Nanobody design against a Streptomyces coelicolor phosphatase

The target is the low molecular weight protein-tyrosine-phosphatase of Streptomyces coelicolor.

Target sequence: MTYRVCFVCTGNICRSPMAEAVFRARVEDAGLGHLVEADSAGTGGWHEGEGADPRTEAVLADHGYGLDHAARQFQQSWFSRLDLVVALDAGHLRALRRLAPTERDAAKVRLLRSYDPAVAGGDLDVPDPYYGGRDGFEECLEMVEAASTGLLAAVREQVEGRAA

Starting nanobody, numbered sequentially along the chain: QVQLVESGGGLVQAGGSLRLSCAASGSIFGIRIMGWYRQAPGKQRELVAAIFRDGRLKYADSVKGRFTISRGNAKNTVYLQMNSLSVEDTAVYYCAAEAAIRYSSSGRGKSKEYWGQGTQVTVSS

Here is the predicted structure of the unmutated complex.
């Protein structure tokens, strides 16, 4: 029994692979690798089969994260196998909920930054870093790291509750 | 705002060819990608072909070697030449574009997708 988390942005080359890599590292550090799986996808198919953006790869490597990635378009049929679908911004949230075949599946979609207690009541989007240069990618990583702490806590609670 | 207008769909015999056109108009500064998706009945839309602002081309595996995406002289028009068509190519074909949109308050941007109305392609055996 594996708790499955999928991070979703538009192209699956910048934000969602970054979130996948960070969260996977957090899961492994917590000793939860046998109970939790993470992957990522895009709402669009523009980059299907491509690796992560070189700037995403660089920022991850510089901060000690690994990533082996090929971009994929999120499929409606995946809702049945996923426990949590983590949207990187409100536009992704709306697109994924629109795609979900049932209300139960739509309820699986949550914003990444909703897990960051420091942002409560604020802007929950992770902005597209494409125009920010290296600094924009570093800021994206900071947002992802901050949210992943709360996300790990929430996911740990779910998997430990299932096991009890 | 960006408007996308497709043309060229229709009924064609298996083994035949069609050429689709898409013209973009309006606030077209910032378009990074243009291309074609298709949606068969009961299926999710899937990418068919894309052309990037830098000239890179991308194709779905199912259409490689048969379909060719190209840009017209006006740069805001893309074409999809579809050869060796089969029944599996029957779908509504949508022109789509991705553009970067900047918001002033934080200096941050978002991507926005624009879609045409779709044009039916039907391949008869």
């Amino acid at each position: 029994m594996t708790y499955r988390v999928c991070f979703v942005c538009t192209g699956n080359i910048c934000r969602s692979p970054m979130a996948e890599a960070v969260f996977r590292a957090r899961v492994e550090d917590a000793g939860l690798g046998h109970l939790v799986e993470a992957d990522s996808a895009g709402t669009g198919g523009w980059h299907e089969g491509e690796g992560a953006d070189p700037r995403t790869e660089a920022v991850l490597a510089d901060h000690g994260y690994g990533l082996d990635h090929a971009a994929r378009q999120f499929q409606q049929s995946w809702f049945s196998r996923l426990d949590l679908v983590v949207a990187l911004d409100a536009g992704h949230l709306r697109a994924l909920r629109r795609l979900a075949p049932t209300e139960r599946d739509a309820a699986k979609v949550r914003l990444l930054r909703s897990y960051d207690p420091a942002v409560a009541g604020g802007d929950l989007d992770v902005p597209d870093p494409y125009y920010g240069g290296r600094d924009g990618f570093e800021e994206c990583l900071e947002m992802v790291e901050a949210a992943s702490t709360g996300l790990l806590a929430a996911v740990r609670e779910q998997v430990e509750g299932r096991a009890a | 705002q960006v408007q996308l207008v497709e043309s060229g769909g229709g009924l064609v015999q298996a083994g035949g060819s069609l050429r689709l056109s898409c013209a973009a108009s309006g606030s077209i500064f910032g378009i990074r990608i243009m291309g074609w998706y298709r949606q068969a009945p009961g299926k999710q839309r899937e990418l068919v072909a894309a052309i990037f602002r830098d000239g890179r081309l991308k194709y779905a595996d199912s259409v490689k070697g048969r379909f060719t995406i190209s840009r017209g002289n006006a740069k805001n028009t893309v074409y999809l030449q579809m050869n060796s068509l089969s029944v599996e190519d029957t779908a509504v074909y949508y022109c789509a574009a991705e553009a970067a949109i900047r918001y002033s308050s934080s200096g941050r941007g978002k991507s926005k997708e624009y879609w045409g109305q779709g044009t039916q392609v039907t391949v008869s055996s």

All structures and outcomes here are computed predictions, and none comes from an experiment.

The first candidate carries A50F in CDR2. The starting binder has no reliably modelled position on the target, so the contacts of its Ala50 are unknown. With A50F in place, binding is expected to decrease relative to the parent sequence, meaning the best design so far. The variant cannot be placed reliably either, so no contact explains the result.

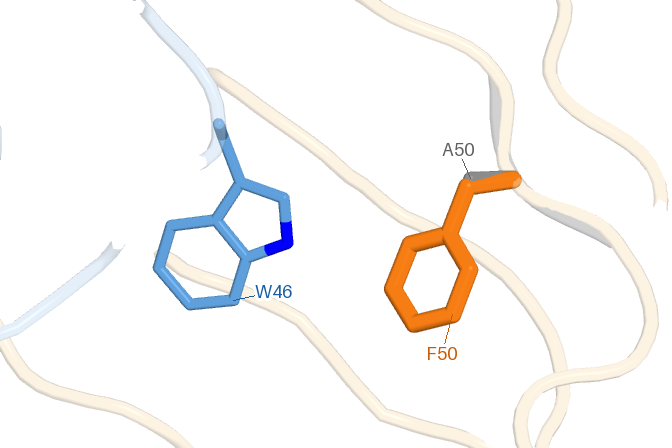
A50F near target Trp46, with the old binder laid onto the new pose and the old side chain gray, the new one orange and target residues blue. Each close-up shows one of several predicted models, with close polar atoms joined by dashes; the discussion ignores those that don't recur across predictions.

The next candidate makes the replacement S111N in CDR3, where the partners of Ser111 are likewise unknown. For S111N, the predicted verdict is unfavorable. The binding position remains uncertain, leaving the cause open, and the starting design stays the parent sequence.

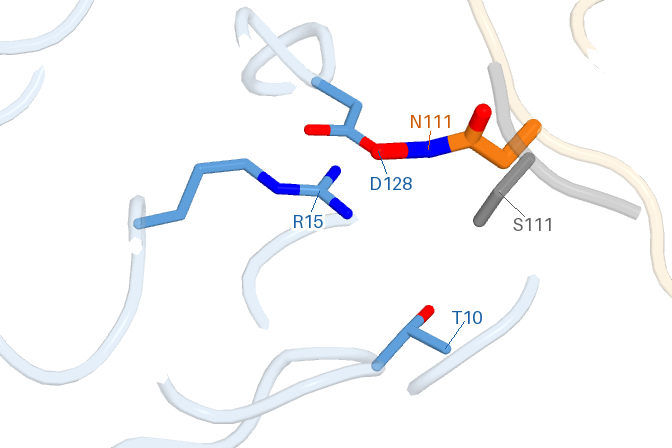
S111N with target Thr10, Arg15 and Asp128.

R32Q in CDR1 comes with S105G and G109Y in CDR3, all at positions without established contacts. Adding these replacements should make binding much tighter, and the candidate becomes the parent sequence. The binder now has a well-defined position. Its Gln32 rests against target Tyr131, while its Tyr109 lies on target Tyr131 and Gly132 and forms a backbone-to-backbone hydrogen bond with Asp128. Binder Gly105 has no consistent partner. Packing around the target's aromatic ring plausibly anchors the loops, though no single replacement can take the credit.

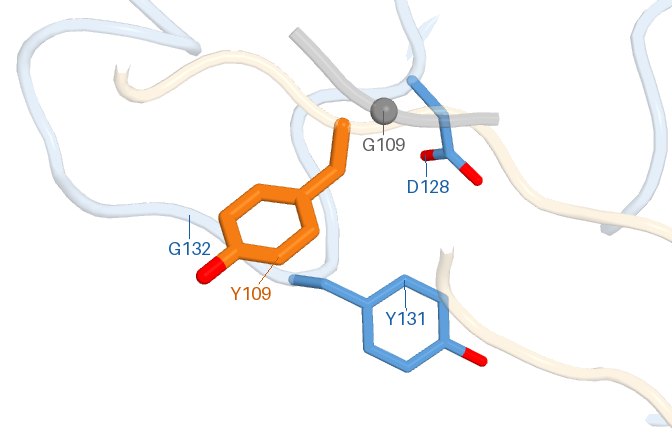
G109Y with target Asp128, Tyr131 and Gly132.

G35M and R108D change CDR1 Gly35, which grazes target Trp46, and CDR3 Arg108, which lies against target Pro127 and Glu139 and forms a salt bridge with the latter. This candidate is predicted to bind far more loosely than the parent sequence. It loses its defined position. Methionine may crowd Trp46, and aspartate may repel Glu139.

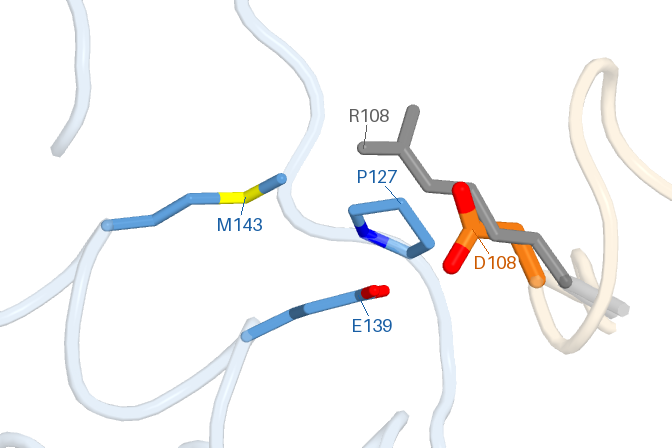
R108D with target Pro127, Glu139 and Met143.

Another candidate combines Q32N, K58R and Y109G. Binder Gln32 and Tyr109 both touch target Tyr131. In CDR2, Lys58 lies along target Trp46 and His47, hydrogen bonds to the Glu48 backbone and pairs with the charge of Glu50. Once these replacements are made, binding is expected to fall sharply. Binder Asn32 still reaches Tyr131, now joined by Ser111, and Arg58 keeps the salt bridge. Binder Gly109, however, only brushes the target and loses the backbone bond to Asp128, while binder Gln44, Tyr103 and Arg108 also lose packing. Removing the tyrosine is a plausible cause, but it is not tested alone.

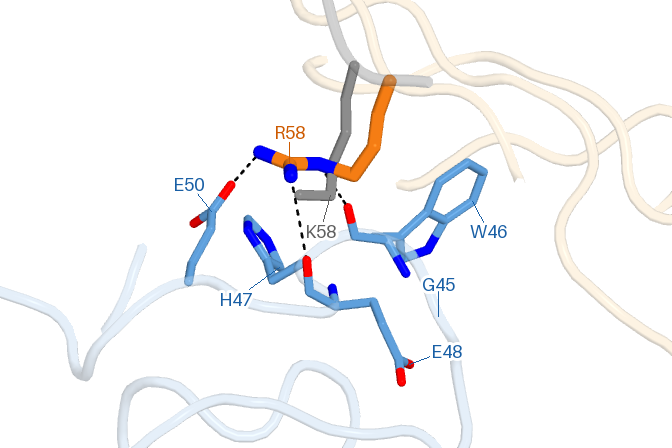
K58R with target Gly45, Trp46, His47, Glu48 and Glu50.

S104D replaces a CDR3 serine that has no lasting contact with the target. Looking at S104D, the computed verdict is slightly favorable, and the replacement is carried forward. Binder Asp104 has no steady partner either, but neighboring Tyr103 gains a hydrogen bond to target Asp123. Binder Glu98 no longer sits near the like charge of target Asp128, and binder Arg108 stops packing against target Glu139 while keeping the salt bridge. The small gain may come indirectly from a shift in the loop.

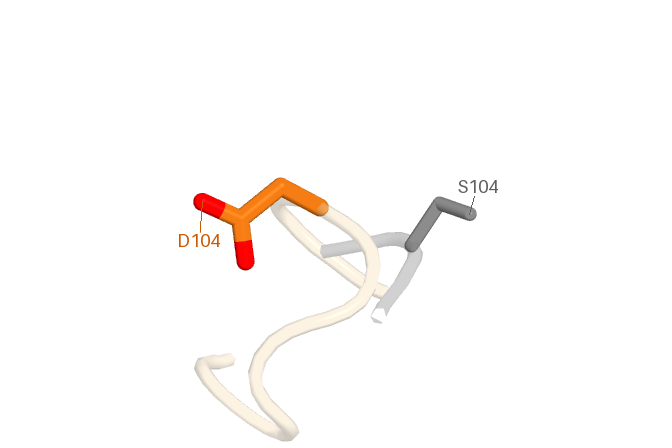
S104D, with no target residue close enough to be drawn.

Q32I and I33M alter adjacent CDR1 residues, Gln32 on target Tyr131 and Ile33 on target Trp46. Adding the pair should make binding much weaker. Both new side chains keep those partners. Binder Tyr37 gains a hydrogen bond to Trp46, binder Ser111 meets Tyr131, and binder Glu98 again approaches target Asp128. These contacts do not readily explain so large a drop.

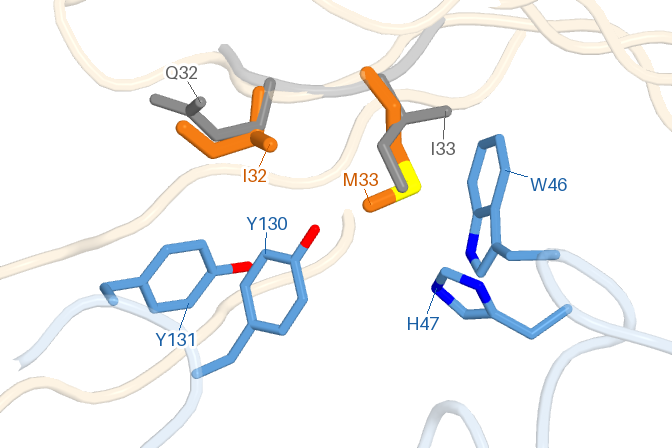
I33M and Q32I with target Trp46, His47, Tyr130 and Tyr131.

R108L replaces the binder arginine that touches target Pro127 and forms the salt bridge with Glu139. The prediction is that this candidate is probably looser than the parent sequence, which is retained. Binder Leu108 sits against target Pro127 and Gly136, and binder Glu98 moves close to target Asp128. The nonpolar contact may not quite make up for the lost charge pair.

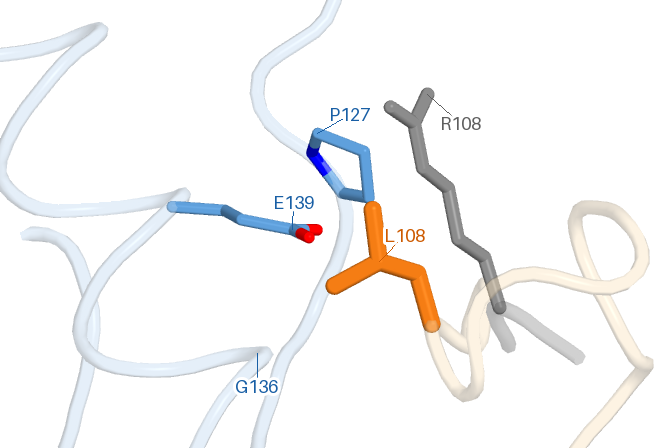
R108L with target Pro127, Gly136 and Glu139.

K58R and R108V change binder Lys58, which contacts target Trp46, His47, Glu48 and Glu50, and binder Arg108, beside target Pro127 and Glu139. With both in place, binding is expected to decrease. Arg58 keeps only the hydrogen bond to the Glu48 backbone, Val108 hardly reaches Pro127, and binder Tyr103 loses its bond to target Asp123. Valine may be too short for this site, although the two replacements cannot be separated.

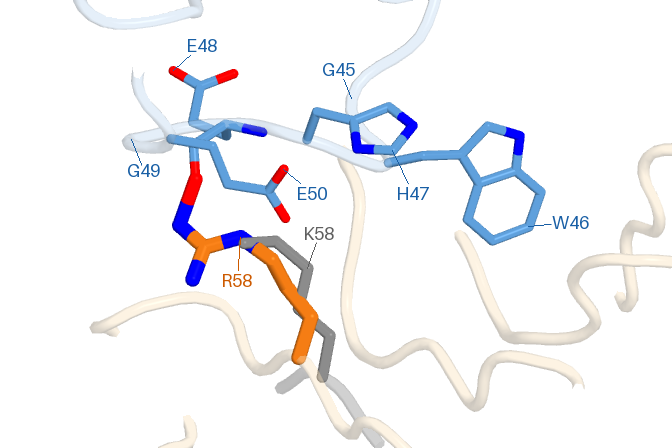
K58R with the target stretch from Gly45 to Glu50.

I33S, R56Y and E113M span all three binder loops. Ile33 rests on target Trp46, Arg56 forms a salt bridge with target Glu50, and Glu113 hydrogen bonds to Trp46. For this combination, the predicted verdict is strongly unfavorable. The binder can no longer be placed with confidence. Losing both nonpolar and polar support for Trp46 could be responsible, as could removing the arginine's charge.

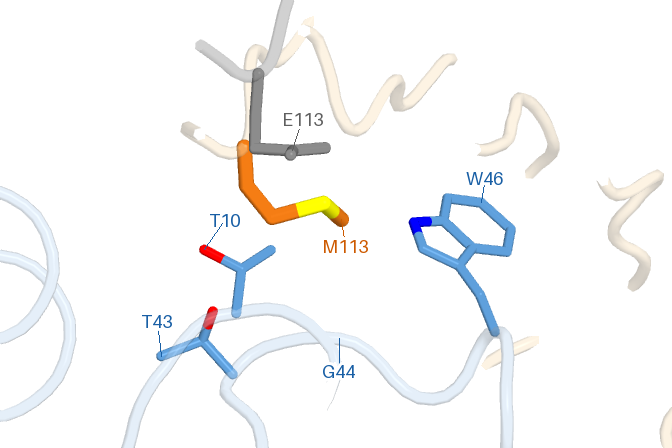
E113M with target Thr10, Thr43, Gly44 and Trp46.

K58H acts alone on the binder lysine that runs along target Trp46, His47 and Glu48 and pairs with Glu50. Adding K58H should leave binding about the same, and the parent sequence keeps its lysine. Binder His58 retains only the hydrogen bond to the Glu48 backbone. This suggests that the lysine's salt bridge and packing matter less than they appear to.

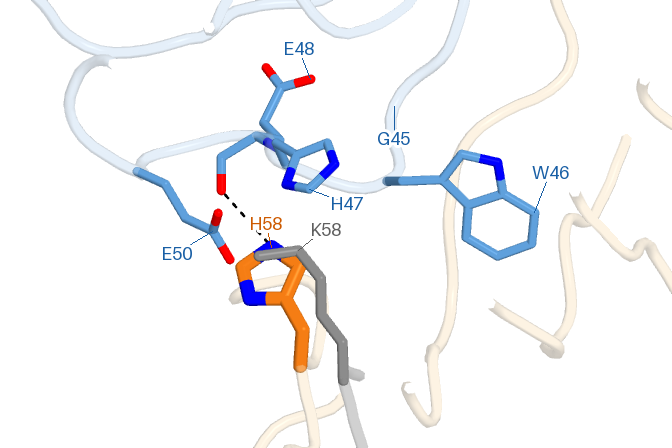
K58H with target Gly45, Trp46, His47, Glu48 and Glu50.

F52R, A100G and Y103P replace CDR2 Phe52, which lies against target His47, CDR3 Ala100, which touches target Tyr131, and CDR3 Tyr103, which hydrogen bonds to target Asp123. The candidate is modelled as far looser than the parent sequence. No dependable binding position emerges. The replacements remove an aromatic contact, a methyl group and a hydroxyl at once, and glycine and proline may also reshape CDR3.

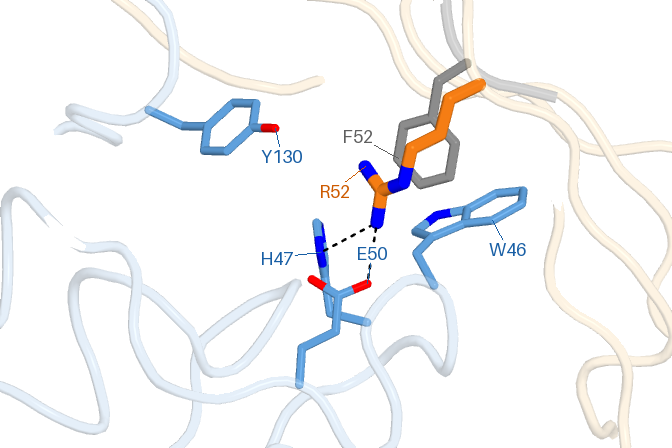
F52R with target Trp46, His47, Glu50 and Tyr130.

G35K, K58D and Y103K put new charges on the binder, where Gly35 skims target Trp46, Lys58 pairs with target Glu50 and Tyr103 bonds to target Asp123. Once they are introduced, binding is expected to decrease greatly. The modelled complex becomes uncertain. Lysine may not fit beside Trp46, and aspartate may be repelled by the target's Glu48 and Glu50.

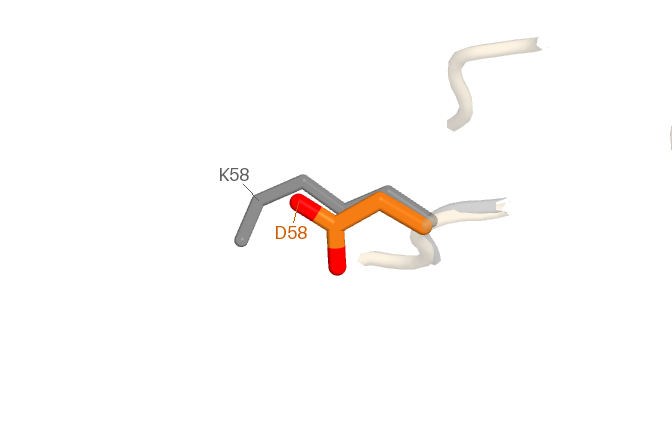
K58D, with the old binder laid onto the new pose and no target residue close enough to be drawn.

Q32F and A50W put aromatic rings in place of binder Gln32, on target Tyr131, and binder Ala50, on target Trp46. Looking at the pair, the computed verdict is strongly unfavorable. The binder has no settled position. Crowding is a reasonable guess, especially where tryptophan must occupy the space of a methyl group.

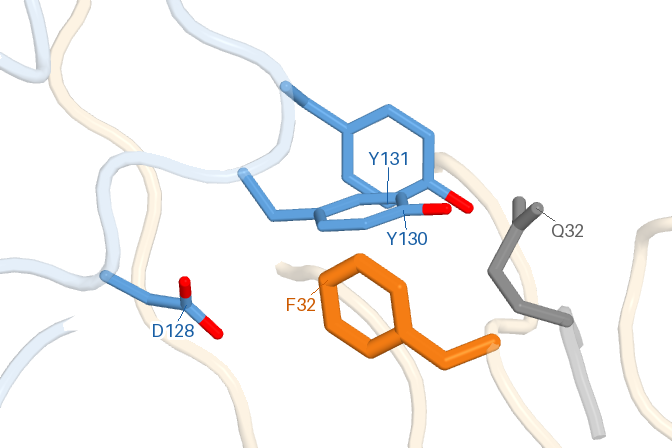
Q32F with target Asp128, Tyr130 and Tyr131.

A100V enlarges the CDR3 alanine that sits against target Tyr131. Adding A100V should make binding weaker. Binder Val100 still touches that ring, and binder Ser111 now does too, but binder Tyr109 loses contact with it and Tyr103 loses its bond to target Asp123. The branched side chain seems to disturb the fit of the surrounding loop.

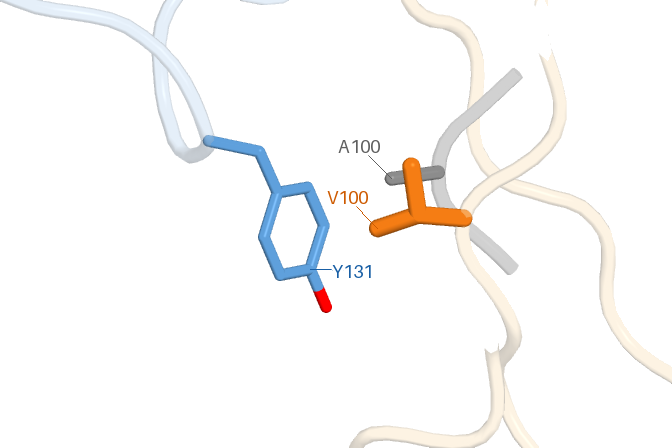
A100V with target Tyr131.

R108L is paired with S111T in CDR3. Binder Arg108 contacts target Pro127 and Glu139, and binder Ser111 hydrogen bonds to target Asp128. This candidate is predicted to be tighter than the parent sequence, and both replacements are kept. Leu108 now nestles against target Pro127, Pro129, Gly136 and Glu139, while Thr111 trades the hydrogen bond for packing against target Asp128 and Tyr131. The gain comes despite binder Glu98 approaching Asp128 again. Since R108L alone is probably unfavorable in the same parent sequence, S111T appears to make the difference, perhaps because its extra methyl group helps seat the loop. Whether it helps without the leucine is untested.

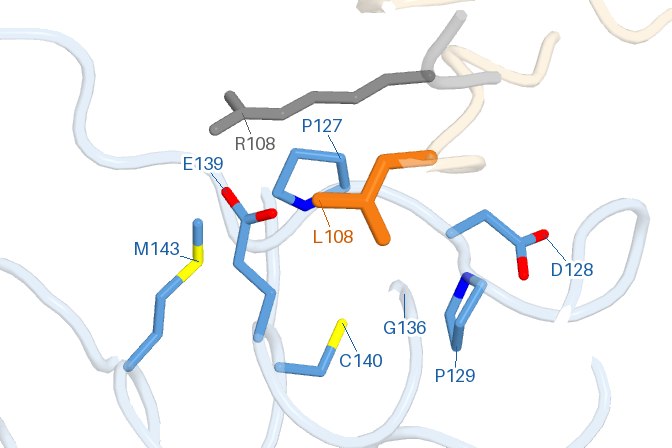
R108L with target Pro127, Asp128, Pro129, Gly136, Glu139, Cys140 and Met143.

That candidate is the best overall. It carries R32Q, S104D, S105G, R108L, G109Y and S111T, has a confidently modelled interface, and is predicted to bind far better than the start.

Final sequence: QVQLVESGGGLVQAGGSLRLSCAASGSIFGIQIMGWYRQAPGKQRELVAAIFRDGRLKYADSVKGRFTISRGNAKNTVYLQMNSLSVEDTAVYYCAAEAAIRYDGSGLYKTKEYWGQGTQVTVSS

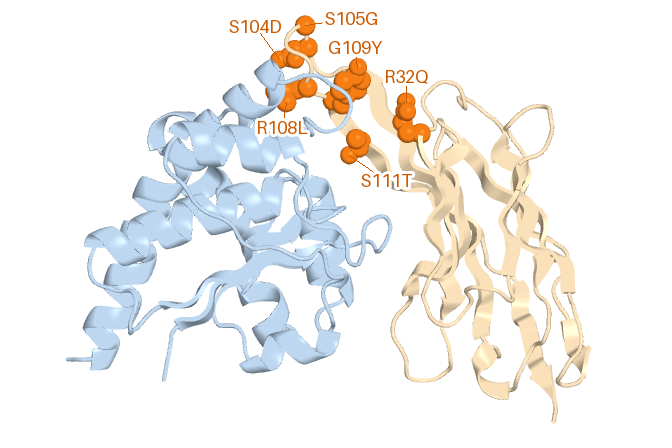
The whole final complex, with the target pale blue, the binder pale orange and side chains that differ from the start as orange spheres.

The predictions favor a binder that surrounds two target rings, Trp46 and Tyr131. Trp46 is met by binder Ile33, Tyr37, Leu47, Ala50 and Ala96, with a hydrogen bond from Glu113, while binder Phe52 covers target His47. Nearby, binder position 58 can be lysine or histidine, both of which bond to the backbone of target Glu48. Around Tyr131, the favored binder has glutamine at 32, a small alanine at 100, tyrosine at 109 and threonine at 111. Binder Tyr109 also bonds to the backbone of target Asp128, and binder Tyr103 bonds to target Asp123. At binder position 108, arginine suits target Glu139, but leucine against the target's prolines does better when accompanied by Thr111.

The predictions disfavor phenylalanine at binder position 50 and asparagine at 111 in the starting design, and valine at 100 in the formed interface. Evidence from combined replacements also argues, less directly, against bulk at 35, acidic residues at 58 or 108, large nonpolar residues at 32, and removing the binder's aromatic side chains at 52, 103 and 109.